Biochemist: The target is a bacterial iron-containing redox enzyme family protein: MIALSTRSLIETQYADQVRAFERSPWFQRLEQGQASPQEYDAFIFNLCQTHLKSPQILSFLYAVAPPEAAPQIKHNLLEELGLDEAAICHPDLLYVLATAAGFDRERQTRLAEAAQAQIRQLCTDPLLFGTMQELGLSVLLEVTCFEWMLSRLASRIGKALAAHRGLPSESLIWFDHHSEVDIRHAEEGLDSVEQYLAYYEIEAEDLETILDITFRENIFIKRYFADLPALAGATHENR

The starting minibinder is: SLEEKFDKLLEEIKEVGEEIVKVSSGSAKDKKARARLRKLIRAAVWVMINFEDSDEVAKRLLKVIDEVEKKIEEKEKKEKQ

Predicted complex (target, then binder):
Amino acid sequence: MIALSTRSLIETQYADQVRAFERSPWFQRLEQGQASPQEYDAFIFNLCQTHLKSPQILSFLYAVAPPEAAPQIKHNLLEELGLDEAAICHPDLLYVLATAAGFDRERQTRLAEAAQAQIRQLCTDPLLFGTMQELGLSVLLEVTCFEWMLSRLASRIGKALAAHRGLPSESLIWFDHHSEVDIRHAEEGLDSVEQYLAYYEIEAEDLETILDITFRENIFIKRYFADLPALAGATHENR
Amino acid sequence: SLEEKFDKLLEEIKEVGEEIVKVSSGSAKDKKARARLRKLIRAAVWVMINFEDSDEVAKRLLKVIDEVEKKIEEKEKKEKQ
Repeated sequence: MIALSTRSLIETQYADQVRAFERSPWFQRLEQGQASPQEYDAFIFNLCQTHLKSPQILSFLYAVAPPEAAPQIKHNLLEELGLDEAAICHPDLLYVLATAAGFDRERQTRLAEAAQAQIRQLCTDPLLFGTMQELGLSVLLEVTCFEWMLSRLASRIGKALAAHRGLPSESLIWFDHHSEVDIRHAEEGLDSVEQYLAYYEIEAEDLETILDITFRENIFIKRYFADLPALAGATHENR
Repeated sequence: SLEEKFDKLLEEIKEVGEEIVKVSSGSAKDKKARARLRKLIRAAVWVMINFEDSDEVAKRLLKVIDEVEKKIEEKEKKEKQ
């Protein structure tokens, strides 16, 4: 068969990740209203933990990016921090969600600390790939995959939380905002990946290896439903 | 302290940015200063990720980077005129 373009190869990987997430028992229970209140709260905590320090991850990506990719990454970073014309700080929207979900100040402090520790681990584990270039590419691929997923699913997740966790619409703005802006962010992310590959002359075989390592597990299930099999009720409630 | 380290790195980023503005694009001095700027930004990011709460630190870093890059872009536009 004709070899797929680099972009098609990556988009196929992303589509497979999103499809597996959509079909997972945890996502289906969440969307169908079959998750327990504890499962919704764990999901909200894990989602916030995953995204709360996105500006710091983007700063890392900016710092390691080749010159041609850096402007697009900075554009995303400015928007995430509310330093663009829209002036909407995305982490602030996640704190609004956490507050509405009933997380007190101590829980939100622990959440921010867990998020900080997670990004520290992600950005300082060079042993996984052996070079800063390969680590940077892997992180960029993962961030872009989240943006690609959110552009497609954020509105559905927000609606599920409104319908089944009873959260008011003003606490769910993060989902509405990301369903709109992440279309552009995902496109810019894919452009940045292509520029990264060209600048470092990364061959298709190496890209395939980096994709395999990066996406060996489902990144959405791994992060949003971490340590949840017992909390998600997989053994407690019928699948 | 991490805050003192970070503040010093921001000052150095601004100073190197001003050096870049003062030299001809593509010169040996320009290339050396840009390489130093990249290293300083990387160091600032590494210091930033070690804070317990890096939200304000991230905003401060980006504002400095954006200011420096705008000045460099304006210099480059003048060179094309």

Structural biologist: All structures and binding outcomes here are computed, not measured.

Biochemist: How do you rate p.Ile49Leu with p.Phe51Ser as changes to the binder?

Structural biologist: Beneficial, by prediction, so both carry forward. In the binder's second helix, Leu49 packs against target Ile119 instead of Cys123, keeping a backbone hydrogen bond to Gln116 but losing one to Arg120. Binder loop residue 51 loses its backbone bonds to both. Leucine may fit better, but neither change is tested alone.

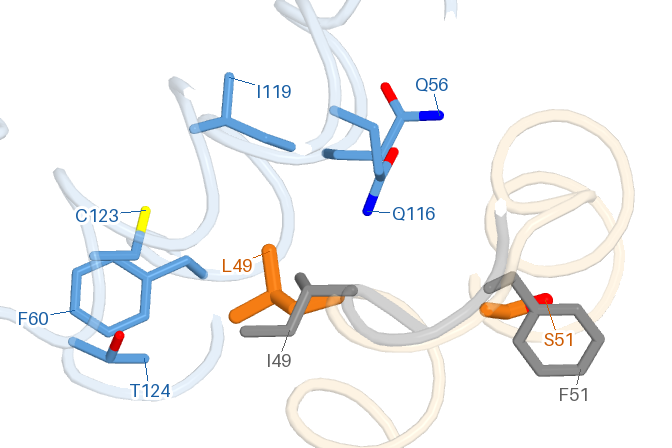
The changes p.Ile49Leu and p.Phe51Ser, old side chains gray and new ones orange, with target Gln116, Ile119 and Cys123 in blue. Throughout, dashed lines are the polar contacts of just the one model drawn; the text counts only contacts that most of the models share.

Biochemist: Hypothetically, would p.Leu49Asp make binding worse or better?

Structural biologist: Far worse, the prediction says. Leucine's contact with target Ile119 gives way to a complex that cannot be reliably modelled. Burying a charge in this greasy patch is probably costly.

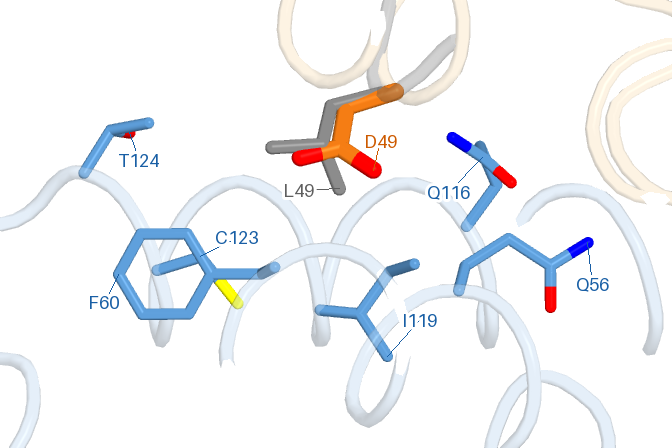
The p.Leu49Asp mutant overlaid on the earlier pose, with target Phe60, Ile119 and Cys123.

Biochemist: Does p.Leu49Met reduce the binder's hold?

Structural biologist: Yes, the predicted hold is reduced. Methionine trades target Ile119 for Gln56, Phe60 and Cys123, and regains the backbone bond to Arg120. Those contacts don't explain the decline, though immobilizing a more flexible side chain may carry a cost.

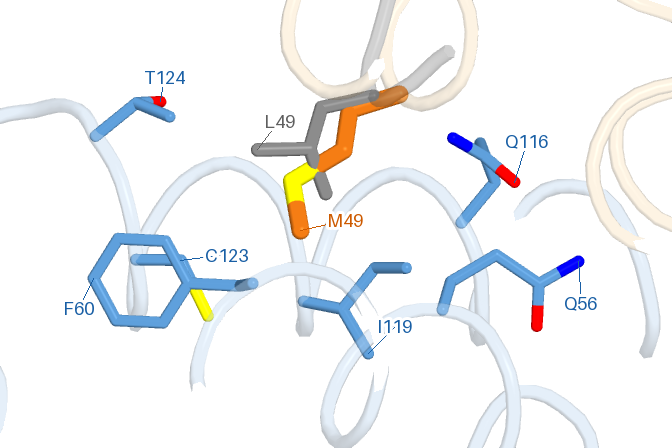
The change p.Leu49Met, with target Gln56, Phe60 and Cys123.

Biochemist: Is p.Asn50Gly with p.Lys59Arg neutral for binding?

Structural biologist: No, it's predicted to be detrimental. Binder position 50 only grazes the target either way, and position 59, in the third helix, still rests against target Leu81. Glycine may destabilize the second helix, but its effect isn't isolated.

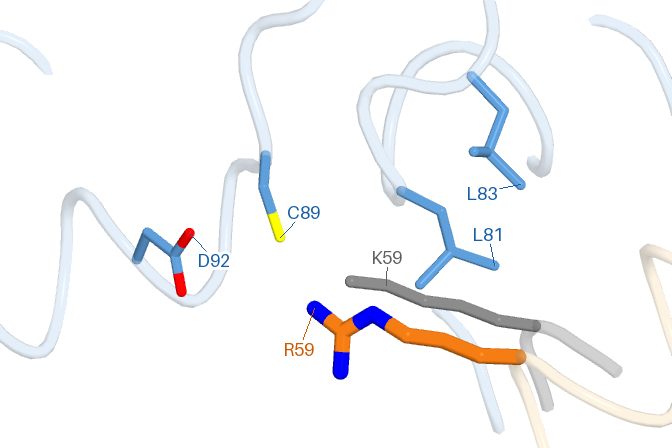
The change p.Lys59Arg, with target Leu81 and Leu83.

Biochemist: Rate p.Asn50Leu together with p.Asp55Trp.

Structural biologist: Very harmful, as modelled. Binder Leu50 just brushes target Cys123. In the third helix, binder Asp55 has a salt bridge to target Lys53 and a hydrogen bond to Gln56; tryptophan exchanges these for packing against Pro55, Leu81, Cys89 and Pro91. Binder Ser54 also loses its backbone bond to target Gln56. The added packing seems a poor substitute for that polar network.

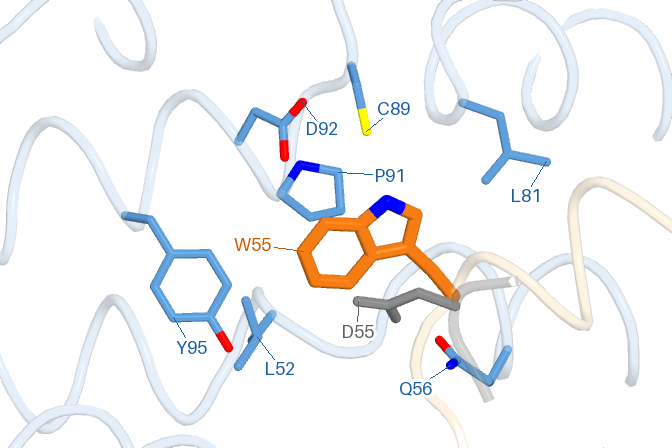
The change p.Asp55Trp, with target Gln56, Leu81, Cys89 and Pro91.

Biochemist: Would p.Arg42Val with p.Val45Tyr make binding worse or better?

Structural biologist: Far worse, computationally. In the best design so far, both second-helix residues touch target Ala63, with arginine bonding to its backbone and valine also meeting Ser59 and Phe60. The mutant has no dependable placement. Tyrosine may be too bulky here, or arginine's bond may be missed.

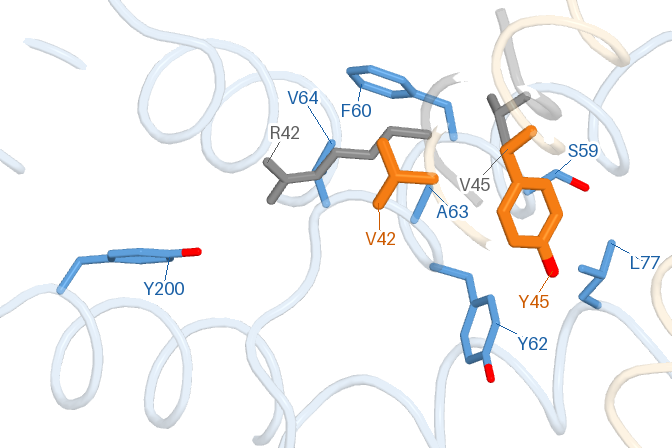
The changes p.Arg42Val and p.Val45Tyr, with target Ser59, Phe60 and Ala63.

Biochemist: Does p.Leu62Phe loosen the hold?

Structural biologist: No, the predicted hold becomes firmer, and the change is kept. At this third-helix position, leucine touches target Lys74, Leu77, Leu78, Leu81 and Leu83. Phenylalanine retains Leu77 and reaches target Ser59 and Tyr62. Some second-helix packing is lost, so the ring's fit beside that tyrosine plausibly matters more than the breadth of contact.

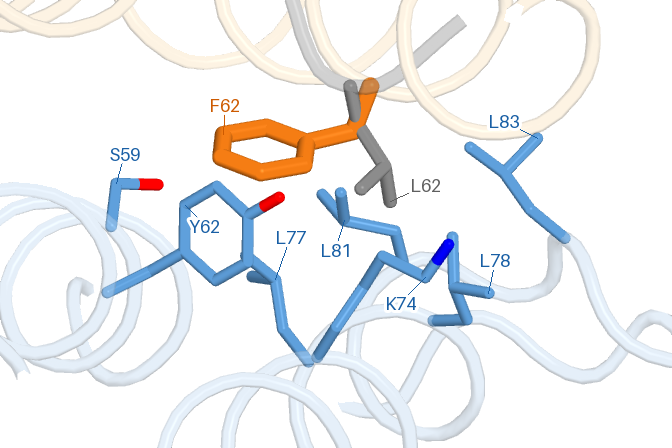
The change p.Leu62Phe, with target Ser59, Tyr62 and Leu77.

Biochemist: Is p.Ala33Leu with p.Val57Glu neutral?

Structural biologist: No, it's predicted to be beneficial, and both stay. Neither binder position, 33 in the second helix or 57 in the third, consistently touches the target before or after. Contacts don't explain the gain; an effect on the binder's own fold is possible.

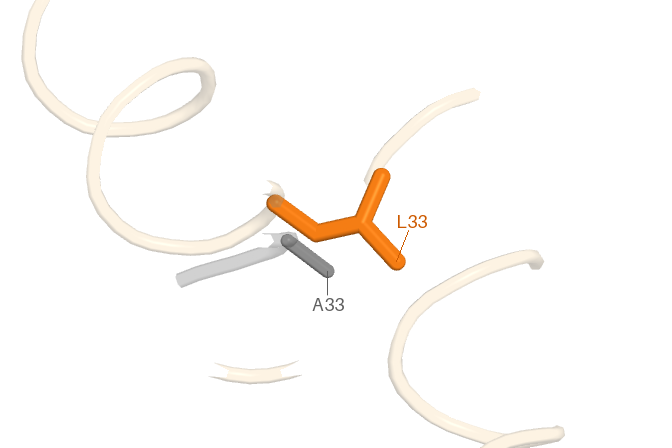
The change p.Ala33Leu, with no target residue close enough to draw.

Biochemist: How do you rate p.Asp55Glu with p.Lys63Arg?

Structural biologist: Harmful, by prediction. Binder position 63 keeps its contact with target Leu83. The longer acid at 55, however, loses target Lys53 and Gln56 and lies against Pro91, near negatively charged Asp92. That suggests reach matters as well as charge.

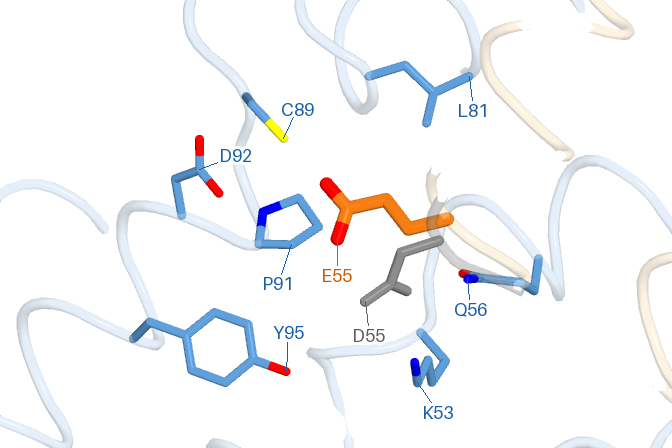
The change p.Asp55Glu, with target Lys53, Gln56 and Asp92.

Biochemist: Hypothetically, would p.Asp55Leu with p.Phe62Leu bind worse or better?

Structural biologist: Worse, as computed. Binder Leu55 meets target Cys89 and Pro91 but cannot make aspartate's polar bonds. Binder Leu62 leaves target Ser59 and Tyr62 for its former leucine-rich patch. This undoes an earlier gain, so position 55 cannot take all the blame with any certainty.

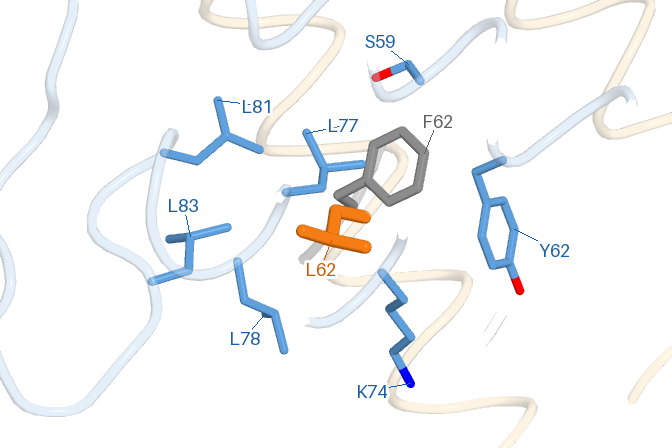
The change p.Phe62Leu, with target Tyr62, Leu77, Leu78 and Leu81.

Biochemist: Does p.Arg42Pro with p.Asp55Glu weaken the hold?

Structural biologist: Yes, the modelled hold is weaker. Proline still touches target Ala63, but loses the hydrogen bond to its backbone and may strain the binder's helix. Glutamate again gives up target Lys53 and Gln56 and approaches Asp92. Either change could contribute.

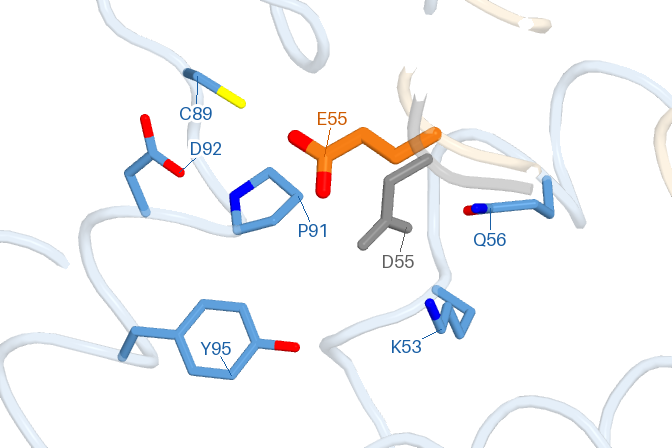
The change p.Asp55Glu, with target Lys53, Pro91 and Asp92.

Biochemist: Is p.Leu49Tyr with p.Asp55Gln neutral as far as binding goes?

Structural biologist: No, it's predicted to be highly detrimental. In the best design so far, binder Leu49 rests against target Gln56. Tyrosine adds packing with target Phe60 and Cys123, plus hydrogen bonds to the backbones of Gln56 and Phe60. Glutamine swaps the bonds to target Lys53 and Gln56 for contact with Pro91. That loss may outweigh the gains, or the ring may crowd its site.

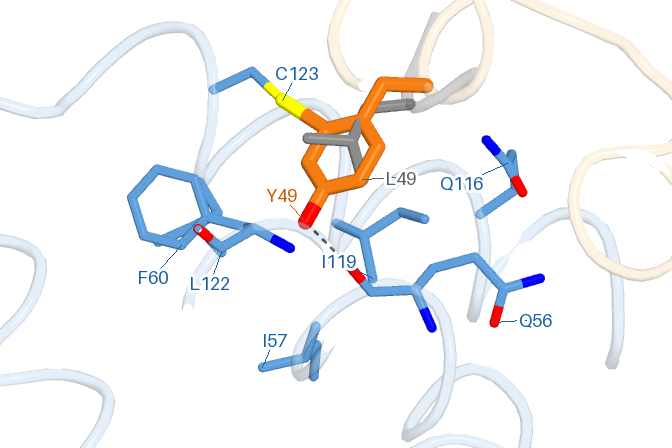
The change p.Leu49Tyr, with target Gln56, Phe60 and Cys123.

Biochemist: Rate p.Leu49Glu combined with p.Phe62Lys.

Structural biologist: Very harmful, the prediction says. Leucine's packing against target Gln56 and phenylalanine's against Ser59, Tyr62 and Leu77 give way to no trustworthy bound arrangement. Both changes put charges where nonpolar side chains sit, probably making it harder to shed water.

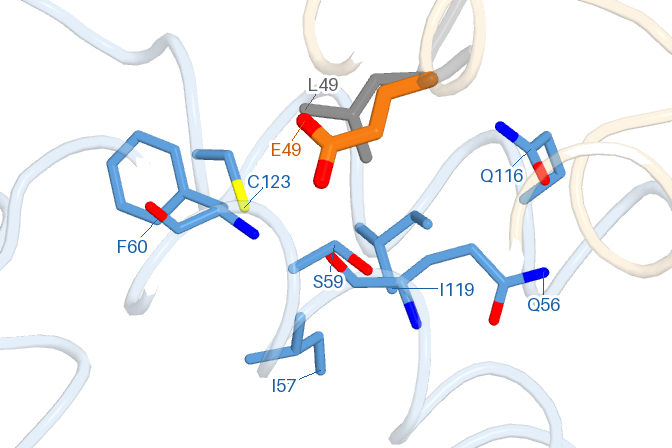
The change p.Leu49Glu overlaid on the earlier pose, with target Gln56, Phe60 and Ile119.

Biochemist: Would p.Lys63Trp with p.Asp66Phe make binding worse or better?

Structural biologist: Much worse, as modelled. In the binder's third helix, lysine lies against target Leu83 and aspartate forms a salt bridge with target Lys74. Tryptophan only skims Leu83, and phenylalanine skims Leu78. The rings apparently offer little in return for the lost packing and charge pair.

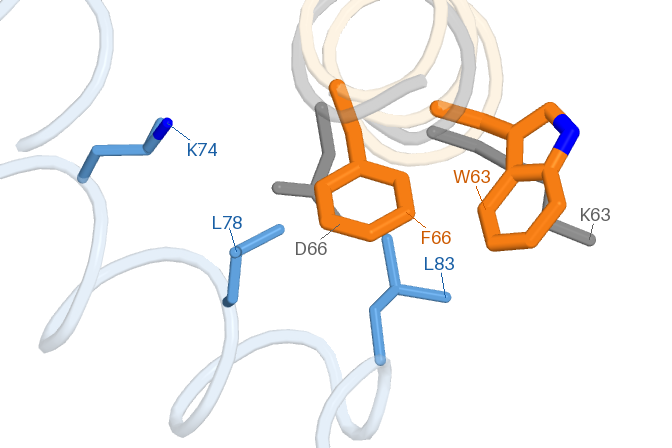
The changes p.Lys63Trp and p.Asp66Phe, with target Lys74, Leu78 and Leu83.

Biochemist: Does p.Val45Glu reduce the hold?

Structural biologist: Yes, the predicted hold drops sharply. Valine sits against target Ser59 and Ala63, whereas glutamate meets Ser59 and Phe60, and binder Arg42 loses its bond to the target's Ala63 backbone. Together with the earlier tyrosine mutant, this suggests a site suited to something small and nonpolar.

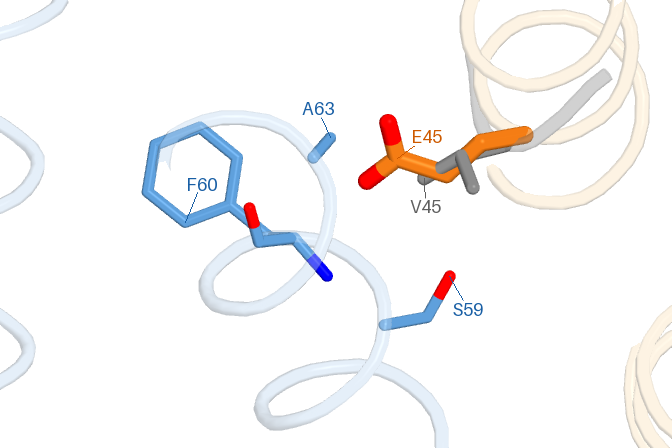
The change p.Val45Glu, with target Ser59, Phe60 and Ala63.

Biochemist: Which design is best overall?

Structural biologist: The one carrying p.Ala33Leu, p.Ile49Leu, p.Phe51Ser, p.Val57Glu and p.Leu62Phe. It is predicted to be far better than the start, with a confidently modelled interface. Its sequence is: SLEEKFDKLLEEIKEVGEEIVKVSSGSAKDKKLRARLRKLIRAAVWVMLNSEDSDEEAKRLFKVIDEVEKKIEEKEKKEKQ

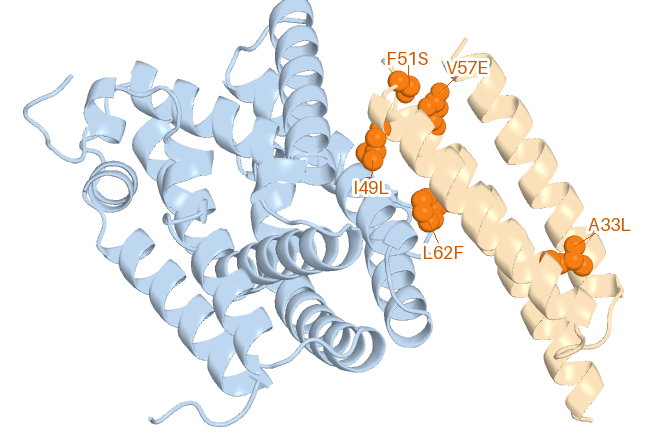
The final complex, target pale blue and binder pale orange, with side chains that differ from the start as orange spheres.

Biochemist: What does this target want from a binder?

Structural biologist: The predictions favor well-fitted nonpolar side chains on the binder: a small valine at 45 against target Ser59 and Ala63, leucine at 49 against target Gln56, and phenylalanine at 62 beside target Tyr62 and Leu77.

Around these, they favor keeping binder Asp55 paired with target Lys53 and Gln56, binder Asp66 with target Lys74, and binder Arg42 with the target's Ala63 backbone, though each is only changed alongside another residue. Binder Trp46 against target Phe60 and binder Glu69 bonded to target Tyr62 and Lys74 also belong to the interface, but go untested. Away from it, binder Leu33 and Glu57 are favored as a pair.

The predictions argue against acids at binder positions 45 and 49, and methionine at 49. Less directly, they discourage tyrosine at either site, charge at 62, replacing the aspartates at 55 and 66, and glycine or proline in the second helix. Extra contacts alone do not ensure better predicted binding.